The site on this PTS system IIB component (L-Asc family, Terrabacteria group) posed a problem of mixed chemistry. A glycine-rich stretch offered polar backbone but few side chains to grip, while the hydrophobic surface beside it was flanked by an aspartate and a lysine. An antibody Fv had to cover the nonpolar parts and still satisfy the polar groups it shielded from water.

Target sequence: MLKILMVCGAGLGSSFACQMSVESVLKELNVSAILDHADISSVGGSNADIIISAKNFEPQVKRYNTDATVIFLNGLVDKREIKEKLIPVLKEKGEL

Starting Fv: VH: QVQLQESGPGLVKPSETLSLTCTVSGFSVEGDLWHWVRQAPGKGLEWLGVIFDPEHAVYNTPFTSRLTISVDTSKNQFSLKLSSVTAADTAVYYCAREDYDYFDHWGQGTLVTVSS VL: EIVLTQSPDFQSVTPKEKVTITCRASQSVKTNLHWYQQKPDQSPKLLIKHASTLDSGIPSRFSGSGSGTDFTLTINSLEAEDAATYYCQQTRDFPYTFGQGTKLEIK

In silico complex, binder last:
């Protein structure tokens, strides 16, 4: 089961909202995944398959080396954008 | 440029429903977090709740039974309804945008008075 | 719910003086604490985000510091236009909360 880590915002409120939006998209696509959120400092030590972050955090996230596929969102809760960016990655990883 | 403007009746009778709309211009209402905050005369700021899509809203605990926040993406608006109002609900009501963690844009505020 | 307690509630201040306002959280908010300025009959205006980062266009006489539970807003040389009410806000967890406010007046 894929592991998806949200580092979408600095606080738990915005990360929670992002996580709920990602969960909604995954249900729509009939894909199961383990969802979690953490501070950006967790990127380097993470075993996630996919990391989702806000576009504003791209410089900070890219300072870390990671094997995860990284997705950057302009809209943290924009389900249309989330779906558009998540589908190609899910296909690449064999979940679609 | 992002602009937010509150609109709605300035006077509401006790026991009725307070209804306000925030019109968003310069940015889509989709893809961000949209908040309502109020301020009773001479008092501090009180967070009411947030909406981030038509199916997901989070309300401050005292308001969960009376408050509904909704979004109309076709009009680029989000709205507040507060039922069963009393004089304690008299306040300036602000809408605000959260850019992932802080409120970077606020409406001008609209005073709603609850009075017979 | 995370309670934010500001100190002082009110302060009368002479221009050019240094002003310090504190905000204490009932539990750690890490750096998810922001400062707003509100002048009479106006909307709040963002001053400082993430405890210490000035928002664009904010004068450098304003600064913020702290993390966890104890935070400080400093105005290093008060100007007349800084007479306002100042609020801290946490965005660590829902429900979002504000401090009770600190009103600054000019002597």
């Amino acid at each position: 089961m894929l592991k998806i880590l949200m580092v979408c915002g600095a606080g738990l409120g915005s990360s929670f909202a992002c996580q709920m939006s990602v969960e909604s998209v995954l249900k729509e696509l009939n894909v199961s995944a383990i969802l979690d959120h953490a501070d950006i400092s967790s990127v380097g030590g993470s075993n996630a398959d996919i990391i989702i972050s806000a576009k504003n955090f791209e410089p900070q996230v890219k300072r870390y080396n990671t094997d995860a596929t990284v997705i950057f969102l302009n809209g943290l809760v924009d389900k249309r954008e989330i779906k558009e960016k998540l589908i190609p990655v899910l296909k690449e990883k064999g979940e679609l | 440029q992002v602009q937010l403007q509150e609109s709605g009746p300035g006077l509401v009778k006790p026991s009725e429903t307070l209804s306000l709309t925030c019109t968003v211009s310069g940015f889509s209402v989709e893809g961000d977090l949209w908040h309502w905050v109020r301020q009773a005369p001479g008092k501090g700021l009180e967070w009411l709740g947030v909406i981030f899509d038509p199916e997901h809203a989070v309300y401050n605990t005292p308001f969960t039974s009376r408050l509904t926040i909704s979004v109309d993406t076709s009009k680029n608006q989000f709205s507040l309804k507060l039922s069963s109002v009393t004089a304690a609900d008299t306040a300036v009501y602000y809408c605000a945008r959260e850019d992932y963690d802080y409120f970077d844009h606020w409406g001008q505020g609209t005073l709603v008075t609850v009075s017979s | 719910e995370i309670v934010l307690t500001q100190s002082p509630d009110f302060q009368s201040v002479t221009p050019k003086e240094k002003v310090t306002i504190t905000c204490r959280a009932s539990q750690s908010v890490k750096t998810n604490l922001h400062w707003y300025q509100q002048k009479p009959d106006q909307s709040p205006k963002l001053l400082i985000k993430h405890a210490s980062t000035l928002d664009s266009g904010i004068p450098s006489r304003f600064s913020g510091s702290g993390s966890g539970t104890d935070f400080t807003l400093t105005i290093n040389s008060l100007e007349a236009e800084d007479a306002a009410t100042y609020y801290c806000q946490q965005t660590r967890d829902f429900p979002y909360t504000f401090g009770q406010g600190t009103k600054l007046e000019i002597k």

Residues are numbered sequentially along each chain, not by an antibody convention. All structures and binding effects here were predicted by a model, and experiments might show otherwise. Each step was compared with the parent sequence, the best design up to that point.

## Step 1: Light-chain 32 and 92

Light-chain N32V and R92Y improved predicted binding. In CDR-L1, valine exchanged a hydrogen bond to the backbone of target A10 for nonpolar contact. In CDR-L3, tyrosine kept the backbone hydrogen bonds to target L12 and G13, extended the packing to G11 and hydrogen-bonded to D39. Heavy-chain D101 also gained a bond to target S14. Either mutation could have been responsible, and both were carried forward.

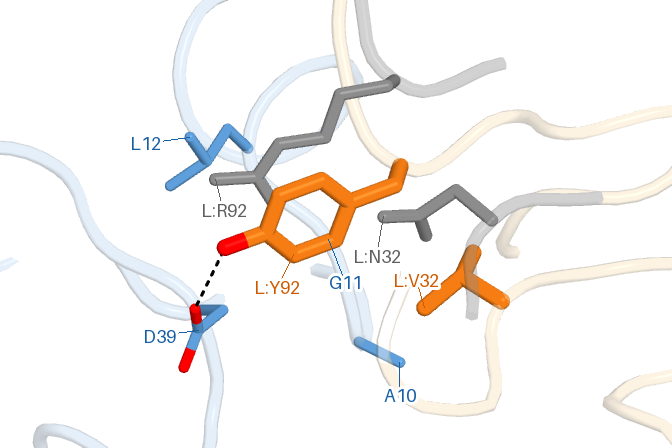
Light-chain R92Y and N32V are shown with old side chains in gray, new ones in orange, and target A10, G11, L12 and D39 in blue. Each close-up shows one of several predicted models, with close polar atoms joined by dashes; some don't hold up in repeat predictions, and the text doesn't count them.

## Step 2: Heavy-chain 33, light-chain 30

With heavy-chain L33W and light-chain K30Y, predicted affinity decreased sharply. Leucine had rested against target V77, and lysine had formed a salt bridge with target D39. The variant could not be placed reliably, so crowding by tryptophan and loss of the charge pair remained only plausible explanations.

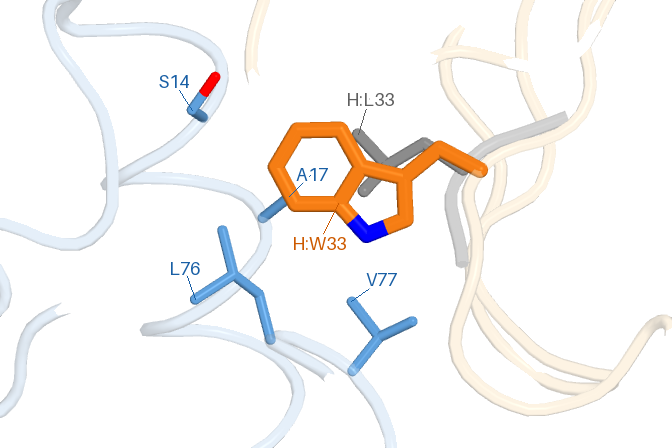
Heavy-chain L33W is shown with target S14, A17, L76 and V77.

## Step 3: Heavy-chain 52 and 101

Heavy-chain F52L and D101A came out behind in the prediction. In CDR-H2, leucine still met target A17 and M20 but lost V77. In CDR-H3, alanine could not replace aspartate's hydrogen bonds to target S14 and the A10 backbone. Both losses may have contributed.

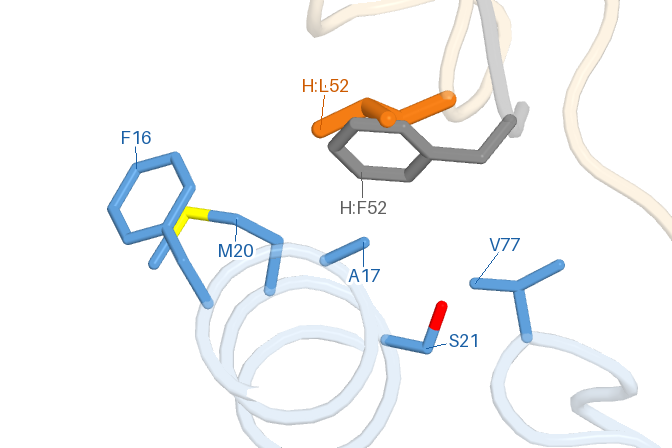
Heavy-chain F52L is shown with target A17, M20 and V77.

## Step 4: Heavy-chain 32 and 52, light-chain 30

Heavy-chain D32Q and F52W, with light-chain K30R, increased predicted affinity. Tryptophan's broader ring added target F16 to the hydrophobic patch of A17, M20 and V77. Arginine preserved the salt bridge to target D39 and added a hydrogen bond to S41. Glutamine, like aspartate, only grazed target V77. All three mutations entered the parent sequence.

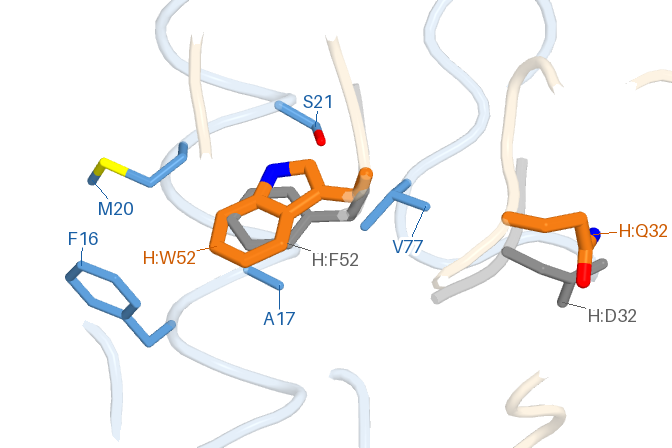
Heavy-chain F52W and D32Q appear with target F16, A17, M20 and V77.

## Step 5: Heavy-chain 56, light-chain 92 and 94

Heavy-chain H56M with light-chain Y92Q and F94Q reduced predicted binding. Methionine reached target S21 as well as M20, but light-chain Q92 retained only a backbone bond to target L12, and light-chain Q94 lost target F16. New hydrogen bonds elsewhere apparently did not compensate for the aromatic rings.

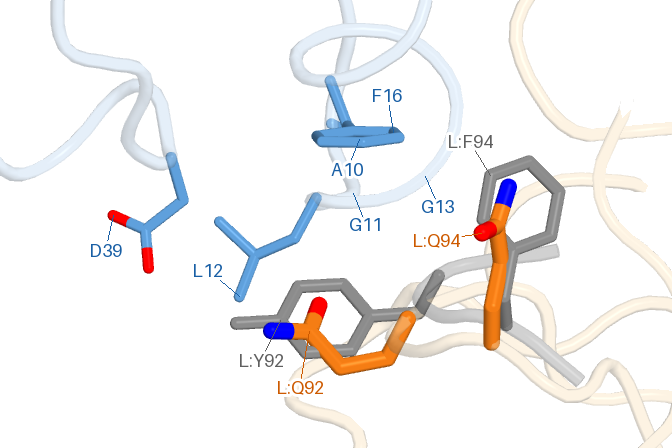
Light-chain Y92Q and F94Q appear with target L12, G13, F16 and D39.

## Step 6: Heavy-chain 100, light-chain 96

Heavy-chain Y100H and light-chain Y96F left predicted binding essentially unchanged. Histidine stayed against target N56, giving up A54, L76 and a hydrogen bond to the N74 backbone. Light-chain Y96 had been marginal to the interface. The lost contacts seemed to be worth little, and the parent sequence was kept.

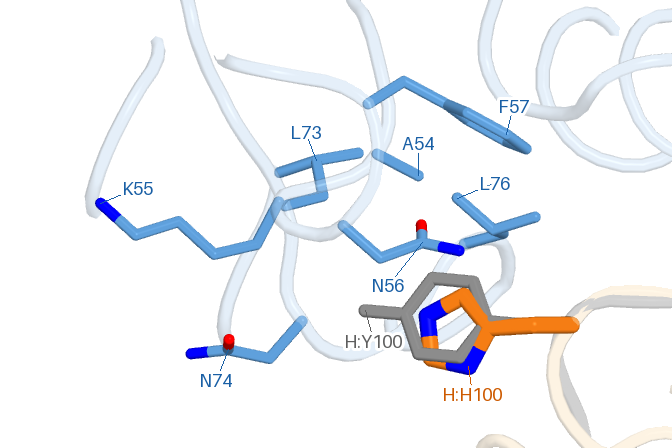
Heavy-chain Y100H is shown with target A54, N56, N74 and L76.

## Step 7: Light-chain 32, 92 and 94

Light-chain V32T, Y92N and F94N made the Fv much less likely to bind, by the model. Threonine and the asparagine at 94 only brushed the target's glycine-rich stretch, while the asparagine at 92 held just the backbone bond to target L12. Together, these small polar side chains probably covered too little surface.

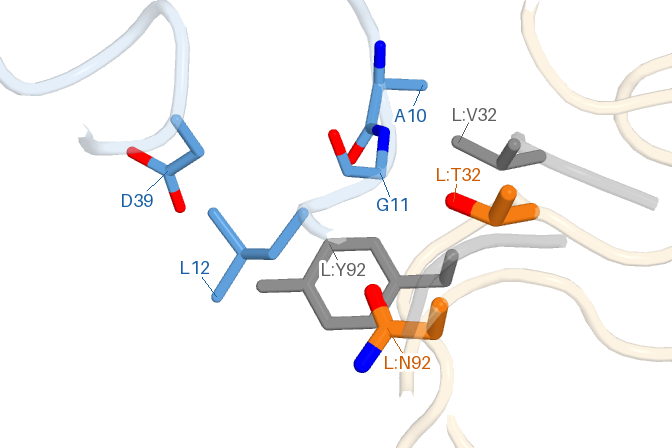
Light-chain Y92N and V32T appear with target A10, G11, L12 and D39.

## Step 8: Heavy-chain 52, light-chain 93 and 94

Heavy-chain W52M with light-chain D93M and F94T fell far behind in the prediction. Heavy-chain M52 lost target F16 and V77. In CDR-L3, M93 loosened from target L12, T94 made no lasting contact, and the unmutated Y92 let go of target D39. Packing had thinned on both chains at once.

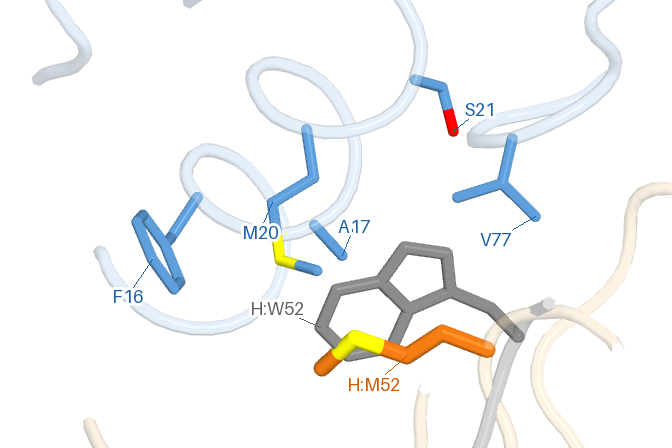
Heavy-chain W52M is shown with target F16, A17, M20 and V77.

## Step 9: Heavy-chain 32 and 52

The heavy-chain reversions Q32D and W52F decreased predicted affinity. Position 32 remained peripheral, whereas phenylalanine failed to reach target F16. This pointed to ring size as the likelier cause, although an effect of the restored negative charge could not be excluded.

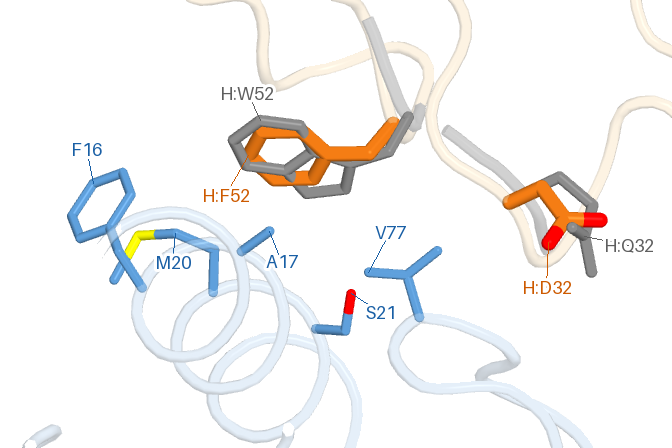
Heavy-chain W52F and Q32D appear with target F16, A17, M20 and V77.

## Step 10: Heavy-chain 52 and 56

The variant with heavy-chain W52M and H56I was expected to be a much weaker binder. Isoleucine maintained histidine's contact with target M20, but methionine lost target F16 and M20. A flexible chain was presumably a poor substitute for a flat ring spanning the whole patch.

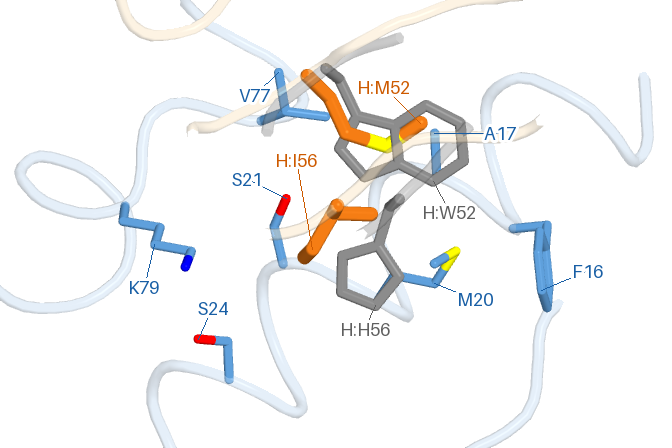
Heavy-chain W52M and H56I appear with target F16, A17, M20 and V77.

## Step 11: Heavy-chain 33, light-chain 30 and 94

After heavy-chain L33I and light-chain R30G and F94L, predicted binding was reduced. Isoleucine still lay against target V77. Glycine, however, abolished the links to target D39 and S41, and leucine only skimmed target G13 and F16, making the light-chain mutations the more probable causes.

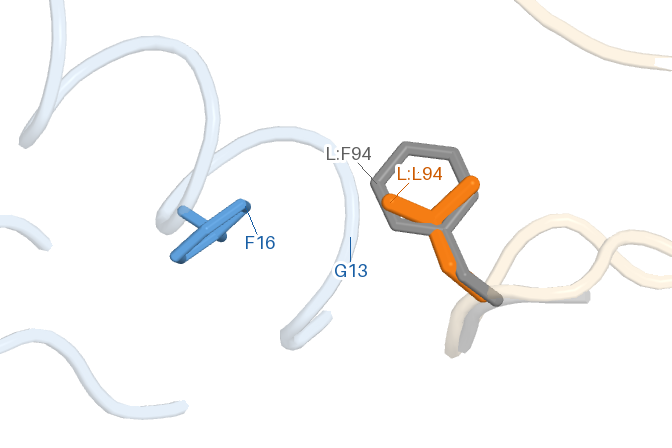
Light-chain F94L is shown with target G13 and F16.

## Step 12: Light-chain 92 and 93

Light-chain Y92A and D93N lowered predicted affinity. Alanine kept the backbone bond to target L12 but none of tyrosine's other interactions, and asparagine scarcely reached that leucine. Other binder residues gained contacts with target A10 and G11, seemingly too little to offset this.

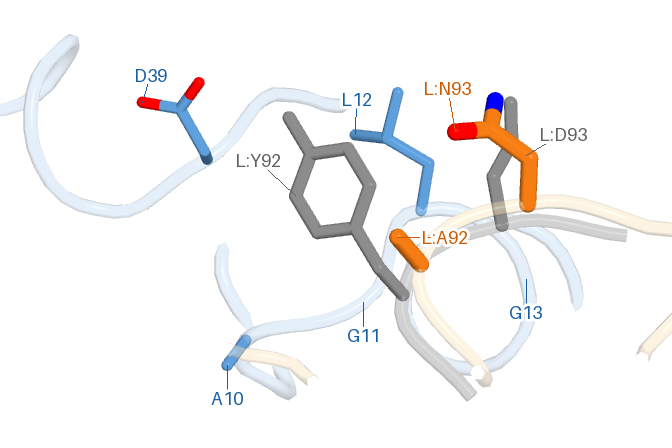
Light-chain Y92A and D93N appear with target G11, L12, G13 and D39.

## Step 13: Heavy-chain 32 and 100

Heavy-chain Q32W and Y100S came out about level in the prediction and were not retained. Tryptophan remained at the fringe near target N74 and V77, while serine surrendered tyrosine's packing and hydrogen bond. As in step 6, tyrosine at position 100 looked dispensable despite its broad footprint.

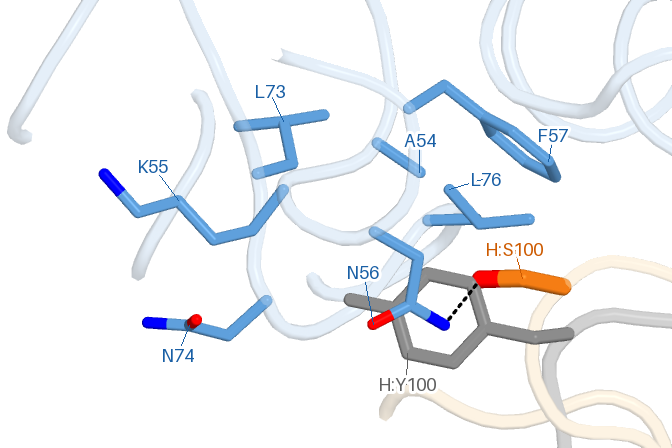
Heavy-chain Y100S is shown with target A54, N56, F57 and L76.

## Step 14: Heavy-chain 100, light-chain 30 and 32

Heavy-chain Y100D with light-chain R30K and V32T came out ahead in the prediction. Aspartate replaced tyrosine's contacts with a hydrogen bond to target N56. Lysine kept the links to target D39 and S41 and also lay against D39, while threonine had less contact with target A10 than valine did. Better polar pairing may have helped, but no mutation was tested alone. All three were carried forward.

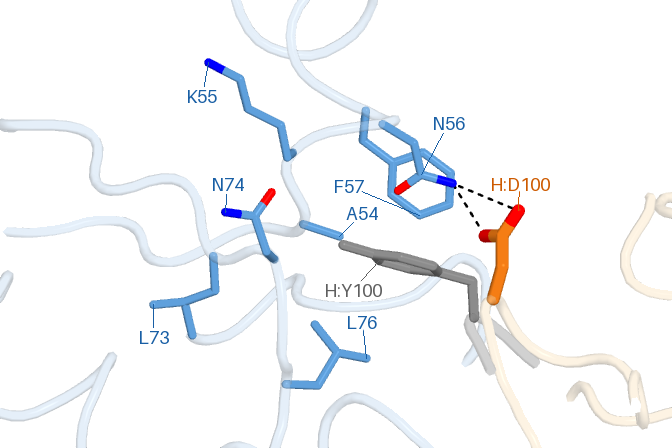
Heavy-chain Y100D is shown with target A54, N56, N74 and L76.

## Step 15: Heavy-chain 33, light-chain 92 and 93

Heavy-chain L33G with light-chain Y92Q and D93Q greatly reduced predicted binding. The replaced side chains had engaged target V77, G11, L12 and D39. No dependable structure emerged for the variant, so the loss could not be traced to particular contacts.

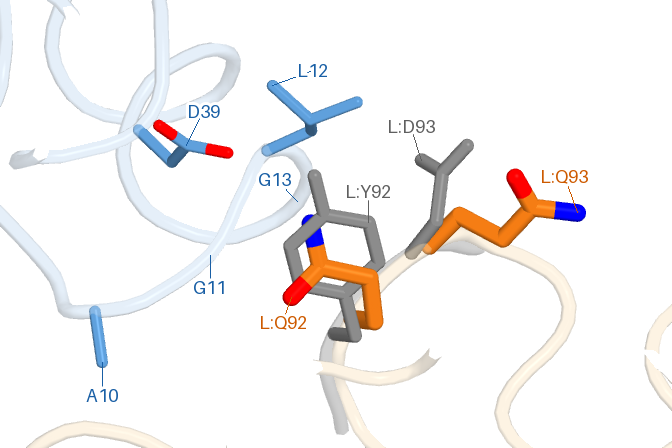
Light-chain Y92Q and D93Q, overlaid on the parent's pose, appear with target G11, L12, G13 and D39.

## Step 16: Heavy-chain 101, light-chain 92 and 93

Heavy-chain D101E with light-chain Y92E and D93E made binding less likely, by the model. Heavy-chain E101 still bonded to target S14 but switched backbone partners from A10 to G11. Light-chain E92 kept both backbone bonds, yet neither light-chain glutamate packed against target L12. The bond from position 92 to target D39 also vanished, and like charges there may have repelled.

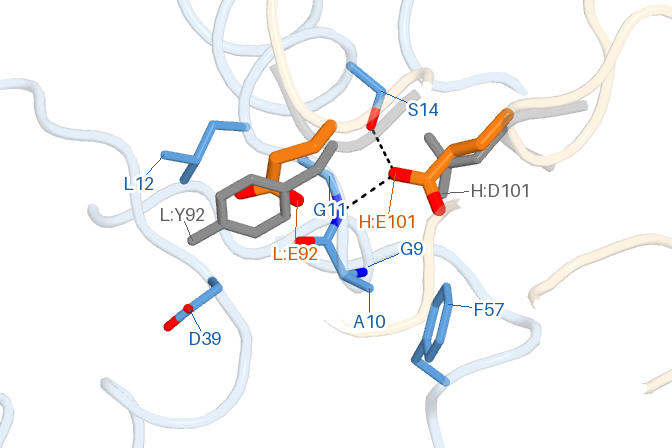
Light-chain Y92E and heavy-chain D101E appear with target G11, L12, S14 and D39.

## Step 17: Heavy-chain 33, light-chain 50 and 92

With heavy-chain L33Y and light-chain H50N and Y92L, predicted affinity dropped steeply. The new tyrosine added contacts with target S14 and A17, and asparagine lost only a glancing approach to target A10. Leucine kept just the backbone bond to target L12, suggesting that hydrophobicity alone could not replace light-chain Y92. Bulk at heavy-chain 33 may also have been costly.

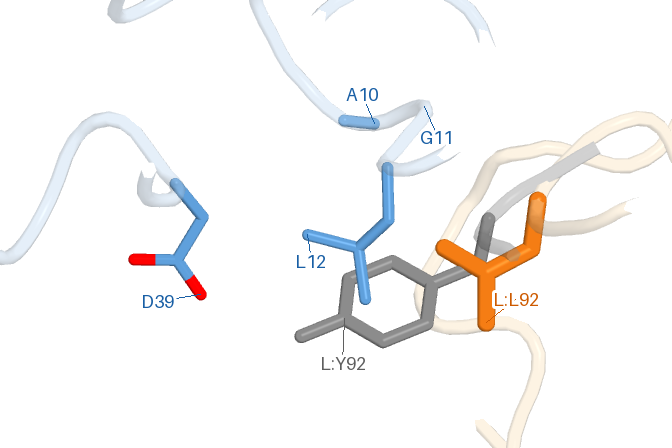
Light-chain Y92L is shown with target A10, G11, L12 and D39.

## The resulting interface

The design from step 14 was the best overall, far ahead of the starting Fv in predicted binding. Its net mutations were heavy-chain D32Q, F52W and Y100D, and light-chain N32T and R92Y.

Final Fv: VH: QVQLQESGPGLVKPSETLSLTCTVSGFSVEGQLWHWVRQAPGKGLEWLGVIWDPEHAVYNTPFTSRLTISVDTSKNQFSLKLSSVTAADTAVYYCAREDDDYFDHWGQGTLVTVSS VL: EIVLTQSPDFQSVTPKEKVTITCRASQSVKTTLHWYQQKPDQSPKLLIKHASTLDSGIPSRFSGSGSGTDFTLTINSLEAEDAATYYCQQTYDFPYTFGQGTKLEIK

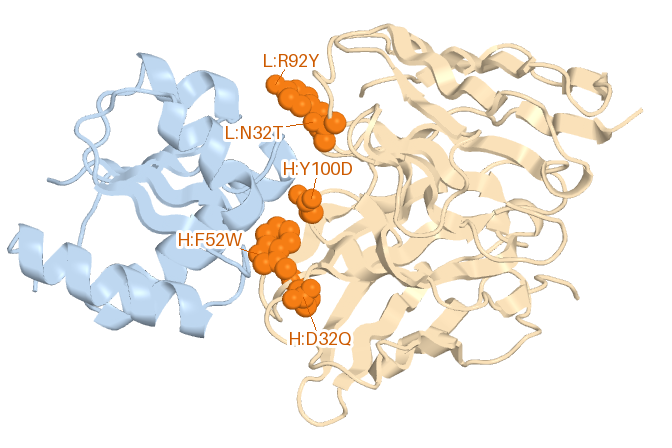
The final complex is shown with the target in pale blue, the binder in pale orange and side chains that differ from the start as orange spheres.

The predictions favored an aromatic anchor on each chain: heavy-chain W52 across target F16, A17, M20 and V77, and light-chain Y92 along target G11 to G13, with a hydrogen bond to D39. Heavy-chain L33 and H56 and light-chain D93 and F94 supplied the surrounding packing.

Around this core, the favored design matched polar groups. Light-chain 30 offered lysine or arginine to target D39, and heavy-chain D101 bonded to target A10 and S14. Heavy-chain D53, never varied, paired with target K79. Heavy-chain 32 and 100 appeared tolerant, with an aspartate at 100 meeting target N56 in the best design.

The predictions argued against replacing either anchor or light-chain F94, removing the positive charge at light-chain 30, or putting glycine or a large ring at heavy-chain 33. Because the mutations always came in groups, each of these preferences remained an inference.